Target, 7,8-dihydroneopterin aldolase from a Saprospiraceae bacterium: MGTIAIEGMQFYAYHGYYKEERKKGNYFVVDVYLDLDFTKAGREDGIQHTVNYEKVYNLCARRMARTRKLLEAVCVELAELVHRKYPEVKKTRVRISKLHPPLAGPSQRFYVEHSLKRKKPKRKDLSF
Starting binder, a 90-residue minibinder: SEEERQERVRQIAEKAQNIYEEAQKRYRRSQEGGGKPKRYVTQDAFDRMEMMYFNLVMAAEGFEDDEDLEEAERDLLEMLRPMAQILLSQ

Folding the sequences together gives this model.
Amino acid sequence: MGTIAIEGMQFYAYHGYYKEERKKGNYFVVDVYLDLDFTKAGREDGIQHTVNYEKVYNLCARRMARTRKLLEAVCVELAELVHRKYPEVKKTRVRISKLHPPLAGPSQRFYVEHSLKRKKPKRKDLSF
Amino acid sequence: SEEERQERVRQIAEKAQNIYEEAQKRYRRSQEGGGKPKRYVTQDAFDRMEMMYFNLVMAAEGFEDDEDLEEAERDLLEMLRPMAQILLSQ
Repeated sequence: MGTIAIEGMQFYAYHGYYKEERKKGNYFVVDVYLDLDFTKAGREDGIQHTVNYEKVYNLCARRMARTRKLLEAVCVELAELVHRKYPEVKKTRVRISKLHPPLAGPSQRFYVEHSLKRKKPKRKDLSF
Repeated sequence: SEEERQERVRQIAEKAQNIYEEAQKRYRRSQEGGGKPKRYVTQDAFDRMEMMYFNLVMAAEGFEDDEDLEEAERDLLEMLRPMAQILLSQ
């Protein structure tokens, strides 16, 4: 079991609970961590046996373009989409950080993080 | 048709590229010296434009994999609008 991560994906996007936030926009950073077994890709040096991080980036860009009021919604949607697109992924962790949050005091970022673990199907006598 | 939608998405990306290239020209002129350019783009506006452009390009490249292509196309159009507004406000 290993992890593939794409950290520091930068977006200018319009998520926000307040209407002014959705009009003005903000800088966001997305970090995605995928747990899967990539032993075969590692042994065979074969890209077809692992997750293409470029496609994960495209998927993140699409969801970040779809404005939501809550970052929690974006995190949940993105993790669920990854699990629908990549059956081999056992667990997905998504962190979305808003840079320069609208707080009275100085701070670097506010973030929400969601983890989704793929549920194992019940076995009755399956040949895989 | 899906062929017509794919062509419209390509046109959105082409428009974004044209806007980004114009912003590059205005920004470059502000850096070259000599005399004040008639139109220019600030460092902050150019940085936002560049990020918006690459965000749109990456989103357009993933367009075909979206579960709701009609909504995805609409999202791409809404990404284009603020890029154009940056140039118009300069």

The target is an enzyme of folate biosynthesis. The site has two contrasting halves. One is rich in aromatic rings: Q10, F11, Y12 and Y27 on strands, with Y14 in a nearby loop. The other is helical and basic: Y57, N58, A61, R62 and A65, continuing to R66 in a loop, with K85 on another helix.

The binder meets this surface mainly with its second and third helices and the loop between them. On helix 2, R48, M51, M52 and N55 face the aromatic half, while M58 and A59 lie over the target's helix. In the loop, D65, D66 and E67 meet basic residues. On helix 3, E71 and D75 pair with R66, M79 rests on A65 and P82 on Y14.

Nothing here has been measured in a laboratory: the structures are computed, and each effect is called from a structure prediction model's own score for the interface. Each candidate is compared with the incumbent, the best design so far.

Candidate 1: D66→F

The replacement D66→F is predicted to be severely damaging, so the starting design remains the incumbent. D66, in the binder's loop, packs against R62 and forms salt bridges with R62 and R66. F66 keeps only the packing. Elsewhere, N55 loses its hydrogen bond to the backbone of Q10, and A59 loses its contacts with A61 and R62. A likely reason is that phenylalanine offers the two arginines neither a charge nor a hydrogen bond.

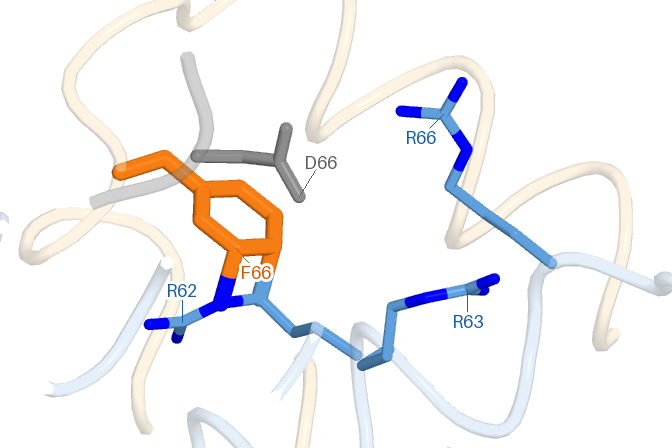
Close-up of D66→F, with the old side chain in gray, the new one in orange and target residues R62, R63 and R66 in blue. Only one of the repeated predictions is pictured each time, with dashes for its possible hydrogen bonds; the text counts only contacts that most of the models share.

Candidate 2: E61→A

With E61→A, the modelled interaction gets much weaker, and the incumbent stays. E61, on helix 2, only grazes the target's N58, and so does A61. Larger changes appear at a distance: R48 loses Y27, D66 its salt bridge with R66, and E67 its salt bridge with R84. The contacts at position 61 itself do not explain so large a drop.

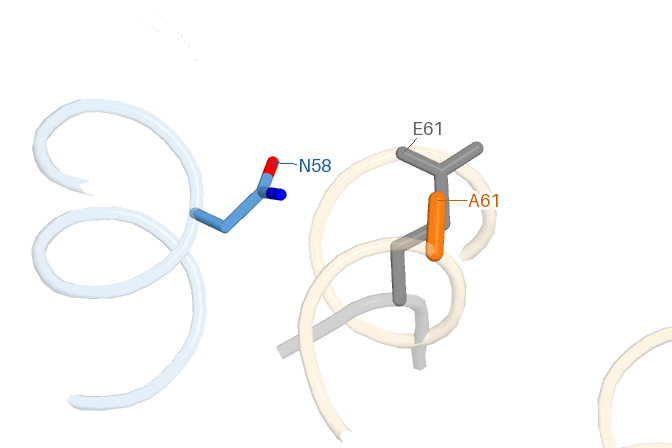
Close-up of E61→A beside target residue N58.

Candidate 3: A59→W

A59→W ranks far lower, and the incumbent is unchanged. A59 is a small helix 2 residue resting on the target's A61 and R62. With W59 the model no longer settles on a reliable docked arrangement, so there are no new contacts to interpret. The sheer size of tryptophan is a plausible cause where alanine sits close to the target.

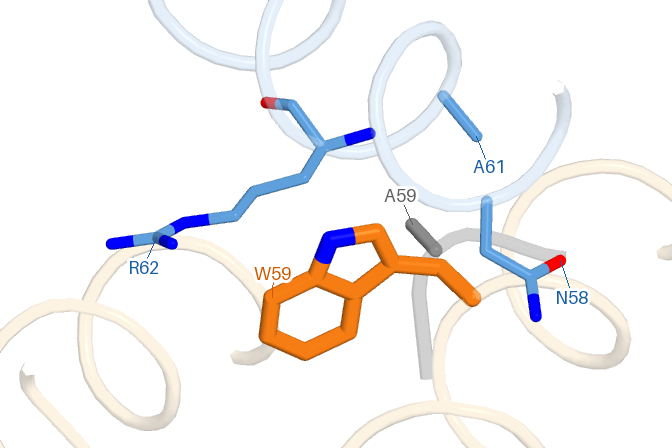
Close-up of A59→W, with target residues N58, A61 and R62.

Candidate 4: M51→Q/M52→A/E67→Q

This triple replacement is predicted to be strongly damaging; the incumbent stays. M51 packs on Q10, F11, Y12 and Y27, M52 adds contact with Y12, and E67 forms a salt bridge with R84. The new model gives no dependable placement for any of the three. Losing greasy surface against the aromatic half may contribute, but the edits came together and the blame cannot be divided.

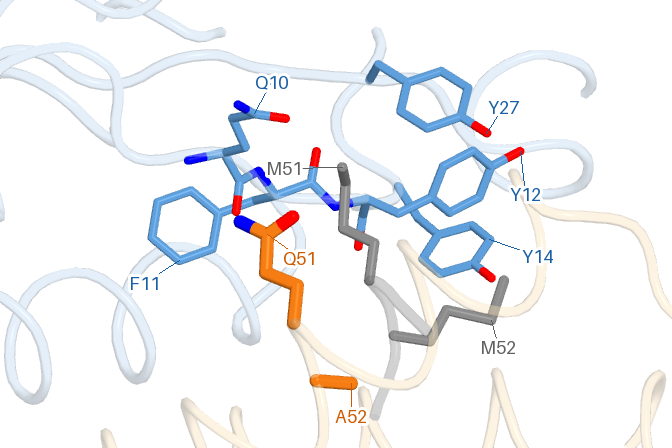
Close-up of M51→Q and M52→A, laid onto the earlier design's pose, with target residues Q10, F11, Y12, Y14 and Y27.

Candidate 5: M51→L/M58→G/D66→S

Together these replacements are predicted to be advantageous, and the candidate becomes the new incumbent. L51 keeps all of M51's contacts: Q10, F11, Y12 and Y27. G58 gives up M58's packing on Y57 for light contact with Y57, N58 and A61. S66 exchanges two salt bridges for a hydrogen bond to R62. N55 gains a hydrogen bond to Y57, while D75 loses its salt bridge with R66. Leucine, like methionine, is nonpolar and suits the aromatic surroundings, but the gain belongs to the trio, not to any one member.

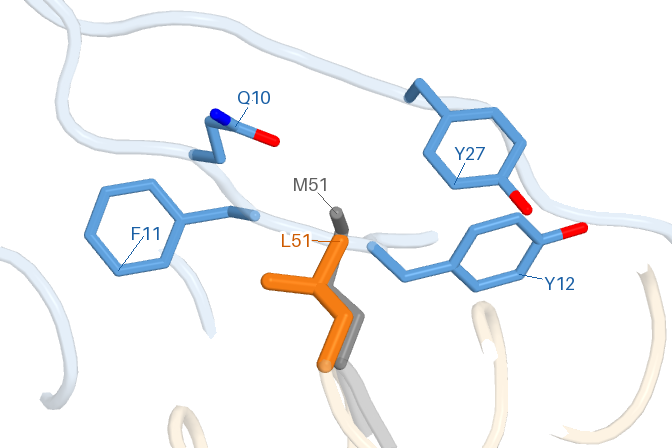
Close-up of M51→L, with target residues Q10, F11, Y12 and Y27.

Candidate 6: G58→Q

G58→Q ranks far lower, so glycine stays in the incumbent. Q58 packs on Y57, as M58 once did, and the D75–R66 salt bridge returns. On paper the interface has gained, yet its predicted quality falls sharply. One possibility is that a longer side chain is poorly accommodated here; the contacts alone do not show it.

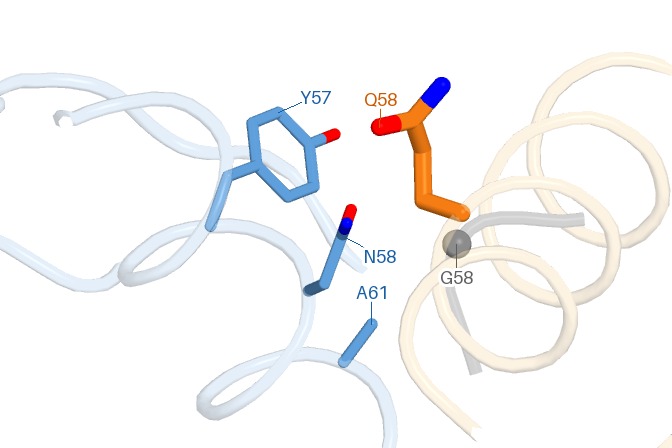
Close-up of G58→Q, with target residues Y57, N58 and A61.

Candidate 7: R48→Q

R48→Q is predicted to be tolerated, with no clear change, and is not carried forward. R48, near the start of helix 2, packs on Y12 and Y27. Q48 gives up Y27 but keeps Y12, adding a hydrogen bond to it. Glutamine is polar yet long enough to lie against a ring, which may be why the exchange costs little.

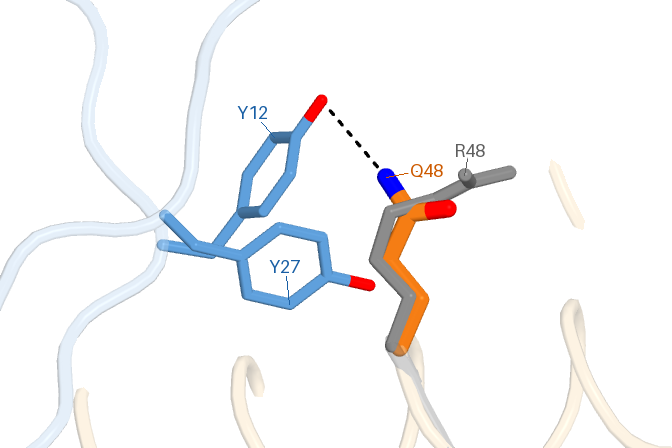
Close-up of R48→Q, with target residues Y12 and Y27.

Candidate 8: R48→I/L51→N/P82→L

The modelled interaction gets much weaker with this trio, and the incumbent stands. I48 still packs on Y12 and Y27, and L82 still packs on Y14, as P82 did. The conspicuous change is at 51: N51 keeps Y27 and hydrogen-bonds to the backbone of Y12, but loses its packing on Q10 and F11. N55 also drops its bond to the Y12 backbone. A polar side chain in a largely aromatic setting is a reasonable suspect, though not an isolated one.

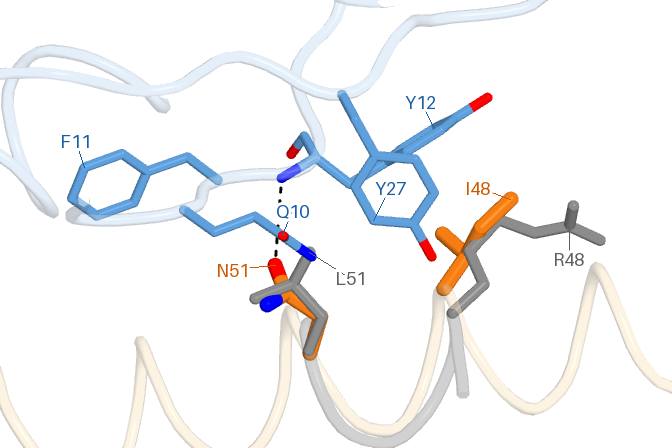
Close-up of L51→N and R48→I, with target residues Q10, F11, Y12 and Y27.

Candidate 9: N55→Q

N55→Q ranks level with the incumbent, which is retained. N55 packs on F11 and hydrogen-bonds to Y57 and to the backbones of Q10 and Y12. Q55 keeps F11 but turns to A61, packing on it and bonding to its backbone. L51 loses F11 and Y12, while E71 and D75 gain salt bridges with R62 and R66 respectively. The new contacts may offset the lost ones.

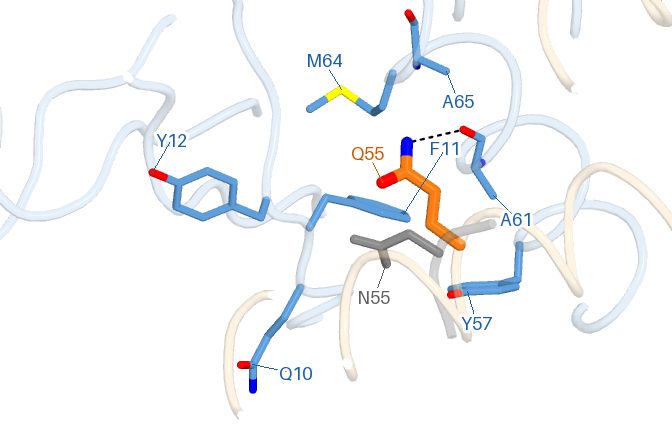
Close-up of N55→Q, with target residues Q10, F11, Y12, Y57, A61, M64 and A65.

Candidate 10: S1→G

S1→G makes no appreciable predicted difference, and the incumbent stays. Neither residue has a lasting contact with the target, which fits the result. The D75–R66 salt bridge reappears even here, so its presence in a model is not, by itself, a sign of improvement.

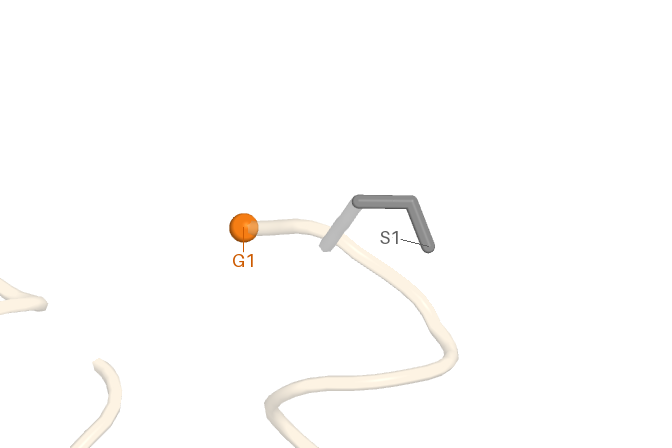
Close-up of S1→G, with the old binder laid onto the new pose and no target residue close enough to be drawn.

Candidate 11: E61→M

E61→M is predicted to be tolerated, ranking about even with the incumbent, which is kept. Both side chains sit at the fringe of N58. A negative charge therefore seems dispensable at 61 in this design. That makes charge loss alone a poor explanation for the earlier E61→A result, which was obtained in a different incumbent.

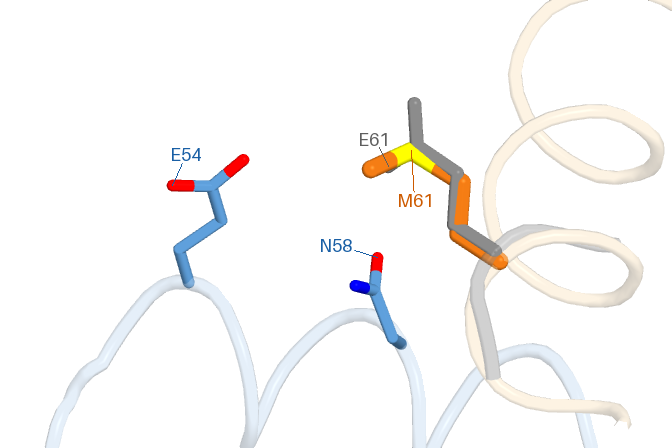
Close-up of E61→M, with target residues E54 and N58.

Candidate 12: F54→L

F54→L leaves the predicted ranking essentially where it was, and F54 remains. The binder's F54 has only glancing contact with Y57, and L54 has the same. Exchanging one nonpolar side chain for another at the margin plausibly changes little.

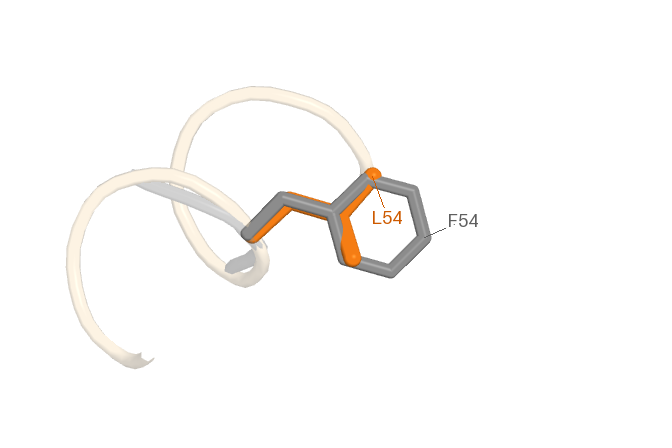
Close-up of F54→L, with no target residue close enough to be drawn.

Candidate 13: R48→N/E61→D/D75→S

This combination is predicted to be highly damaging, and the incumbent stays. N48 makes a hydrogen bond to Y27 in place of R48's packing on Y12 and Y27. D61 gains packing and a hydrogen bond with N58, plus a backbone hydrogen bond to R62. S75 packs on A65 and bonds to its backbone, but loses D75's salt bridge with R62 and contact with R66. L51 also loses Y12, and P82 loses Y14. Serine's small size may explain the lost reach at 75, but the overall fall cannot be assigned to one edit.

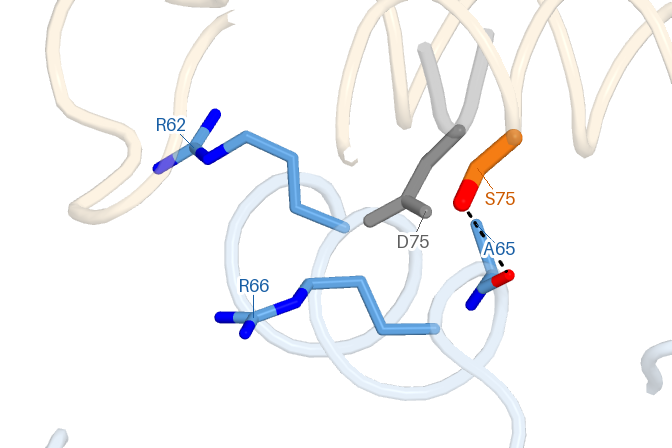
Close-up of D75→S, with target residues R62, A65 and R66.

Candidate 14: D75→L

D75→L ranks higher and becomes the new incumbent. The salt bridge with R62 goes, but L75 still packs on A65 and R66. Around it, E61 packs on N58, F63 packs on R62, and D65 forms a salt bridge with R62. There are losses too: A59 leaves R62, S66 loses its hydrogen bond to R62, and E67 its salt bridge with R84. As a single replacement, this credits position 75 directly. A nonpolar side chain probably suits A65 and the carbon-rich part of R66.

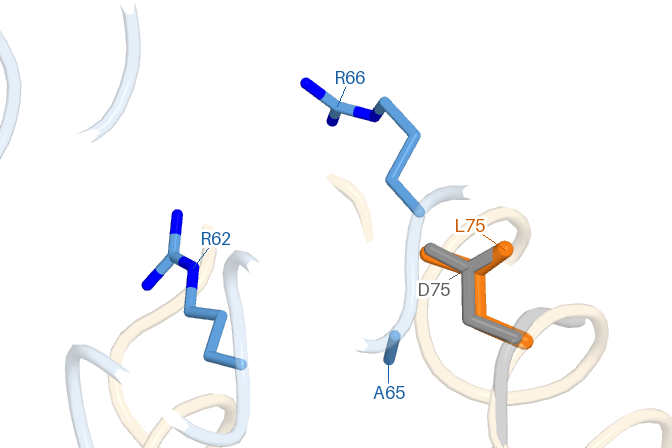
Close-up of D75→L, with target residues R62, A65 and R66.

Candidate 15: R48→Q/G62→S/P82→N

The trio ranks lower, and the incumbent stays. Q48 packs on Y12 and hydrogen-bonds to it. S62 keeps G62's backbone hydrogen bond to R62 while adding packing on N58 and R62 and another hydrogen bond to R62. N82 keeps Y14 and adds a hydrogen bond. Against these gains, D65 loses its salt bridge with R62. That loss may matter, but the contacts do not settle which edit is responsible.

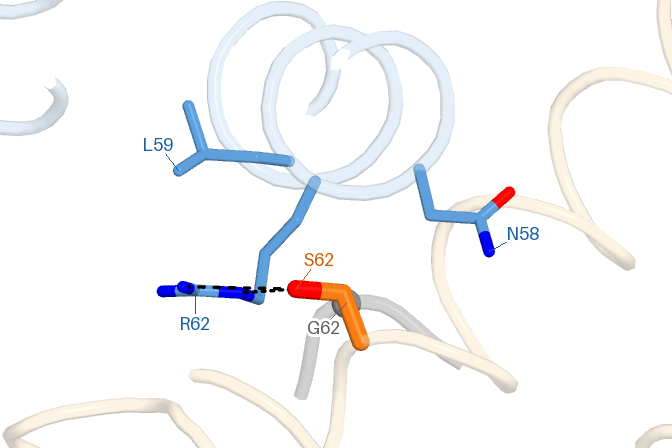
Close-up of G62→S, with target residues N58, L59 and R62.

Candidate 16: R48→W/G62→E/L75→F

These replacements are predicted to be severely damaging, and the incumbent is unchanged. In the incumbent, R48 packs on Y12, G62 offers a backbone hydrogen bond to R62, and L75 packs on A65 and R66. The new model yields no trustworthy docking, leaving nothing to compare. All three side chains become bulkier, so crowding is possible, but its source is not isolated.

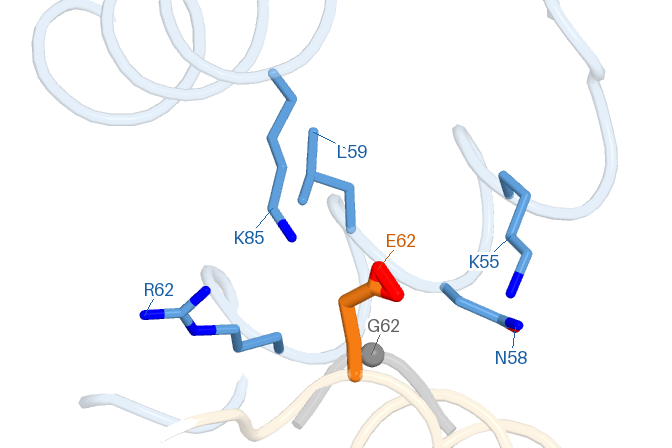
Close-up of G62→E, with target residues K55, N58, L59, R62 and K85.

Candidate 17: E61→K/D65→Q/E71→Y

Here the modelled interaction gets far weaker, and the incumbent stays. K61 still packs on N58 and gains a salt bridge with the target's E54, but loses the hydrogen bond to N58. Q65 has no lasting contact, whereas D65 has salt bridges with R62 and K85. Y71 replaces a salt bridge with R66 by packing and a hydrogen bond. Removing three acids beside a basic surface is a likely factor, though their shares are unknown.

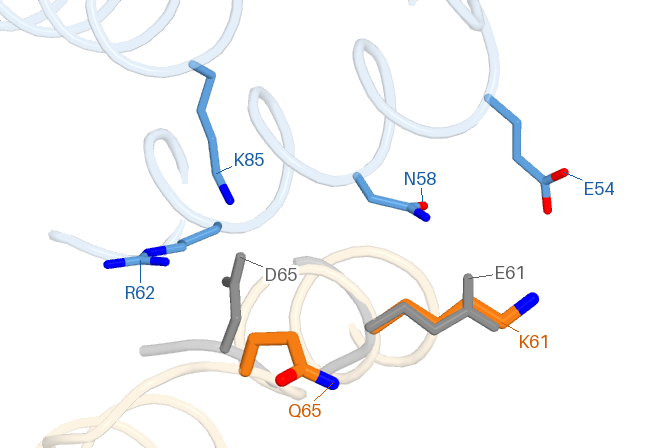
Close-up of E61→K and D65→Q, with target residues E54, N58, R62 and K85.

Candidate 18: A59→G/G62→L/L75→F

This combination ranks lower, and the incumbent holds. G59 has only slight contact with N58, A61 and R62. L62 packs on N58, L59 and R62 but loses the backbone hydrogen bond to R62. F75 packs on R62 and A65, no longer on R66. Meanwhile, D65 trades R62 for K55, and E61 comes near the like-charged E54 of the target. That repulsion may contribute, but no single edit can be blamed.

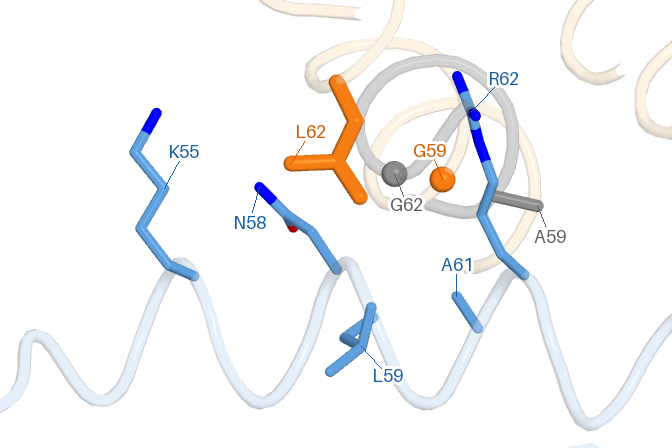
Close-up of G62→L and A59→G, with target residues K55, N58, L59, A61 and R62.

Candidate 19: R48→Q

R48→Q is again predicted to be neutral, and the incumbent keeps R48. Q48 packs on Y12, as R48 does, and adds a hydrogen bond to it. A positive charge appears unnecessary for this contact. The result also suggests that the decline of the R48→Q/G62→S/P82→N trio needs more than its change at 48.

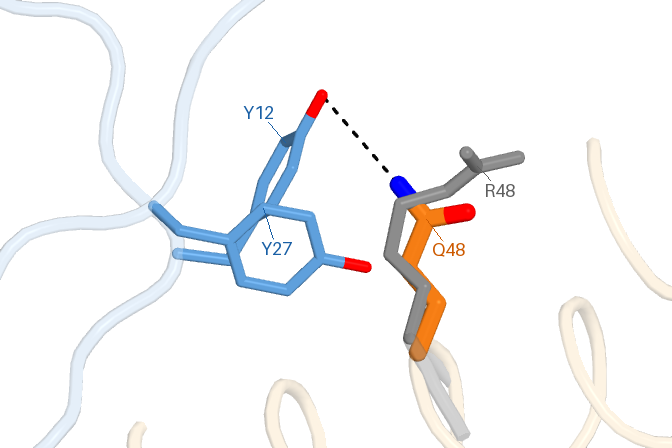
Close-up of R48→Q, with target residues Y12 and Y27.

The best design overall is the incumbent set by D75→L. It differs from the start by M51→L/M58→G/D66→S/D75→L.

Best design: SEEERQERVRQIAEKAQNIYEEAQKRYRRSQEGGGKPKRYVTQDAFDRMELMYFNLVGAAEGFEDSEDLEEAERLLLEMLRPMAQILLSQ

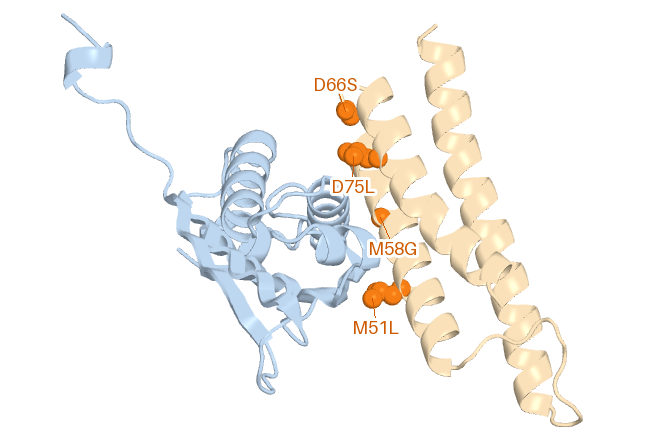
The whole final complex, with the target in pale blue, the binder in pale orange and the side chains that differ from the start as orange spheres.

What this target wants from a binder

For the aromatic half, the predictions favor a nonpolar side chain at 51, where leucine touches Q10, F11, Y12 and Y27. Both candidates with a polar residue there fall sharply, though always alongside other edits. Position 48 is more forgiving: arginine or glutamine can cover Y12. At 55, asparagine and glutamine are both accepted, despite bonding to different partners.

Over the target's helix, small residues look safest. Glycine at 58 is clearly preferred to glutamine, and alanine at 59 to tryptophan. Glycine at 62 belongs to the best design, but its replacements were tested only in combinations.

For the basic half, the predictions favor acids at 65 and 71, facing R62, K85 and R66, although the evidence against replacing them comes from one joint change. Charge is not needed everywhere: leucine at 75 improves on aspartate by packing on A65 and R66, and serine at 66 belongs to the best design, whereas phenylalanine at 66 did badly in the starting one. Position 61 stays uncertain, since alanine and methionine fared differently in different incumbents.

Above all, avoid bulk where the helices meet closely, avoid polar residues at 51, and do not count contacts as proof: several candidates gain them and still rank lower.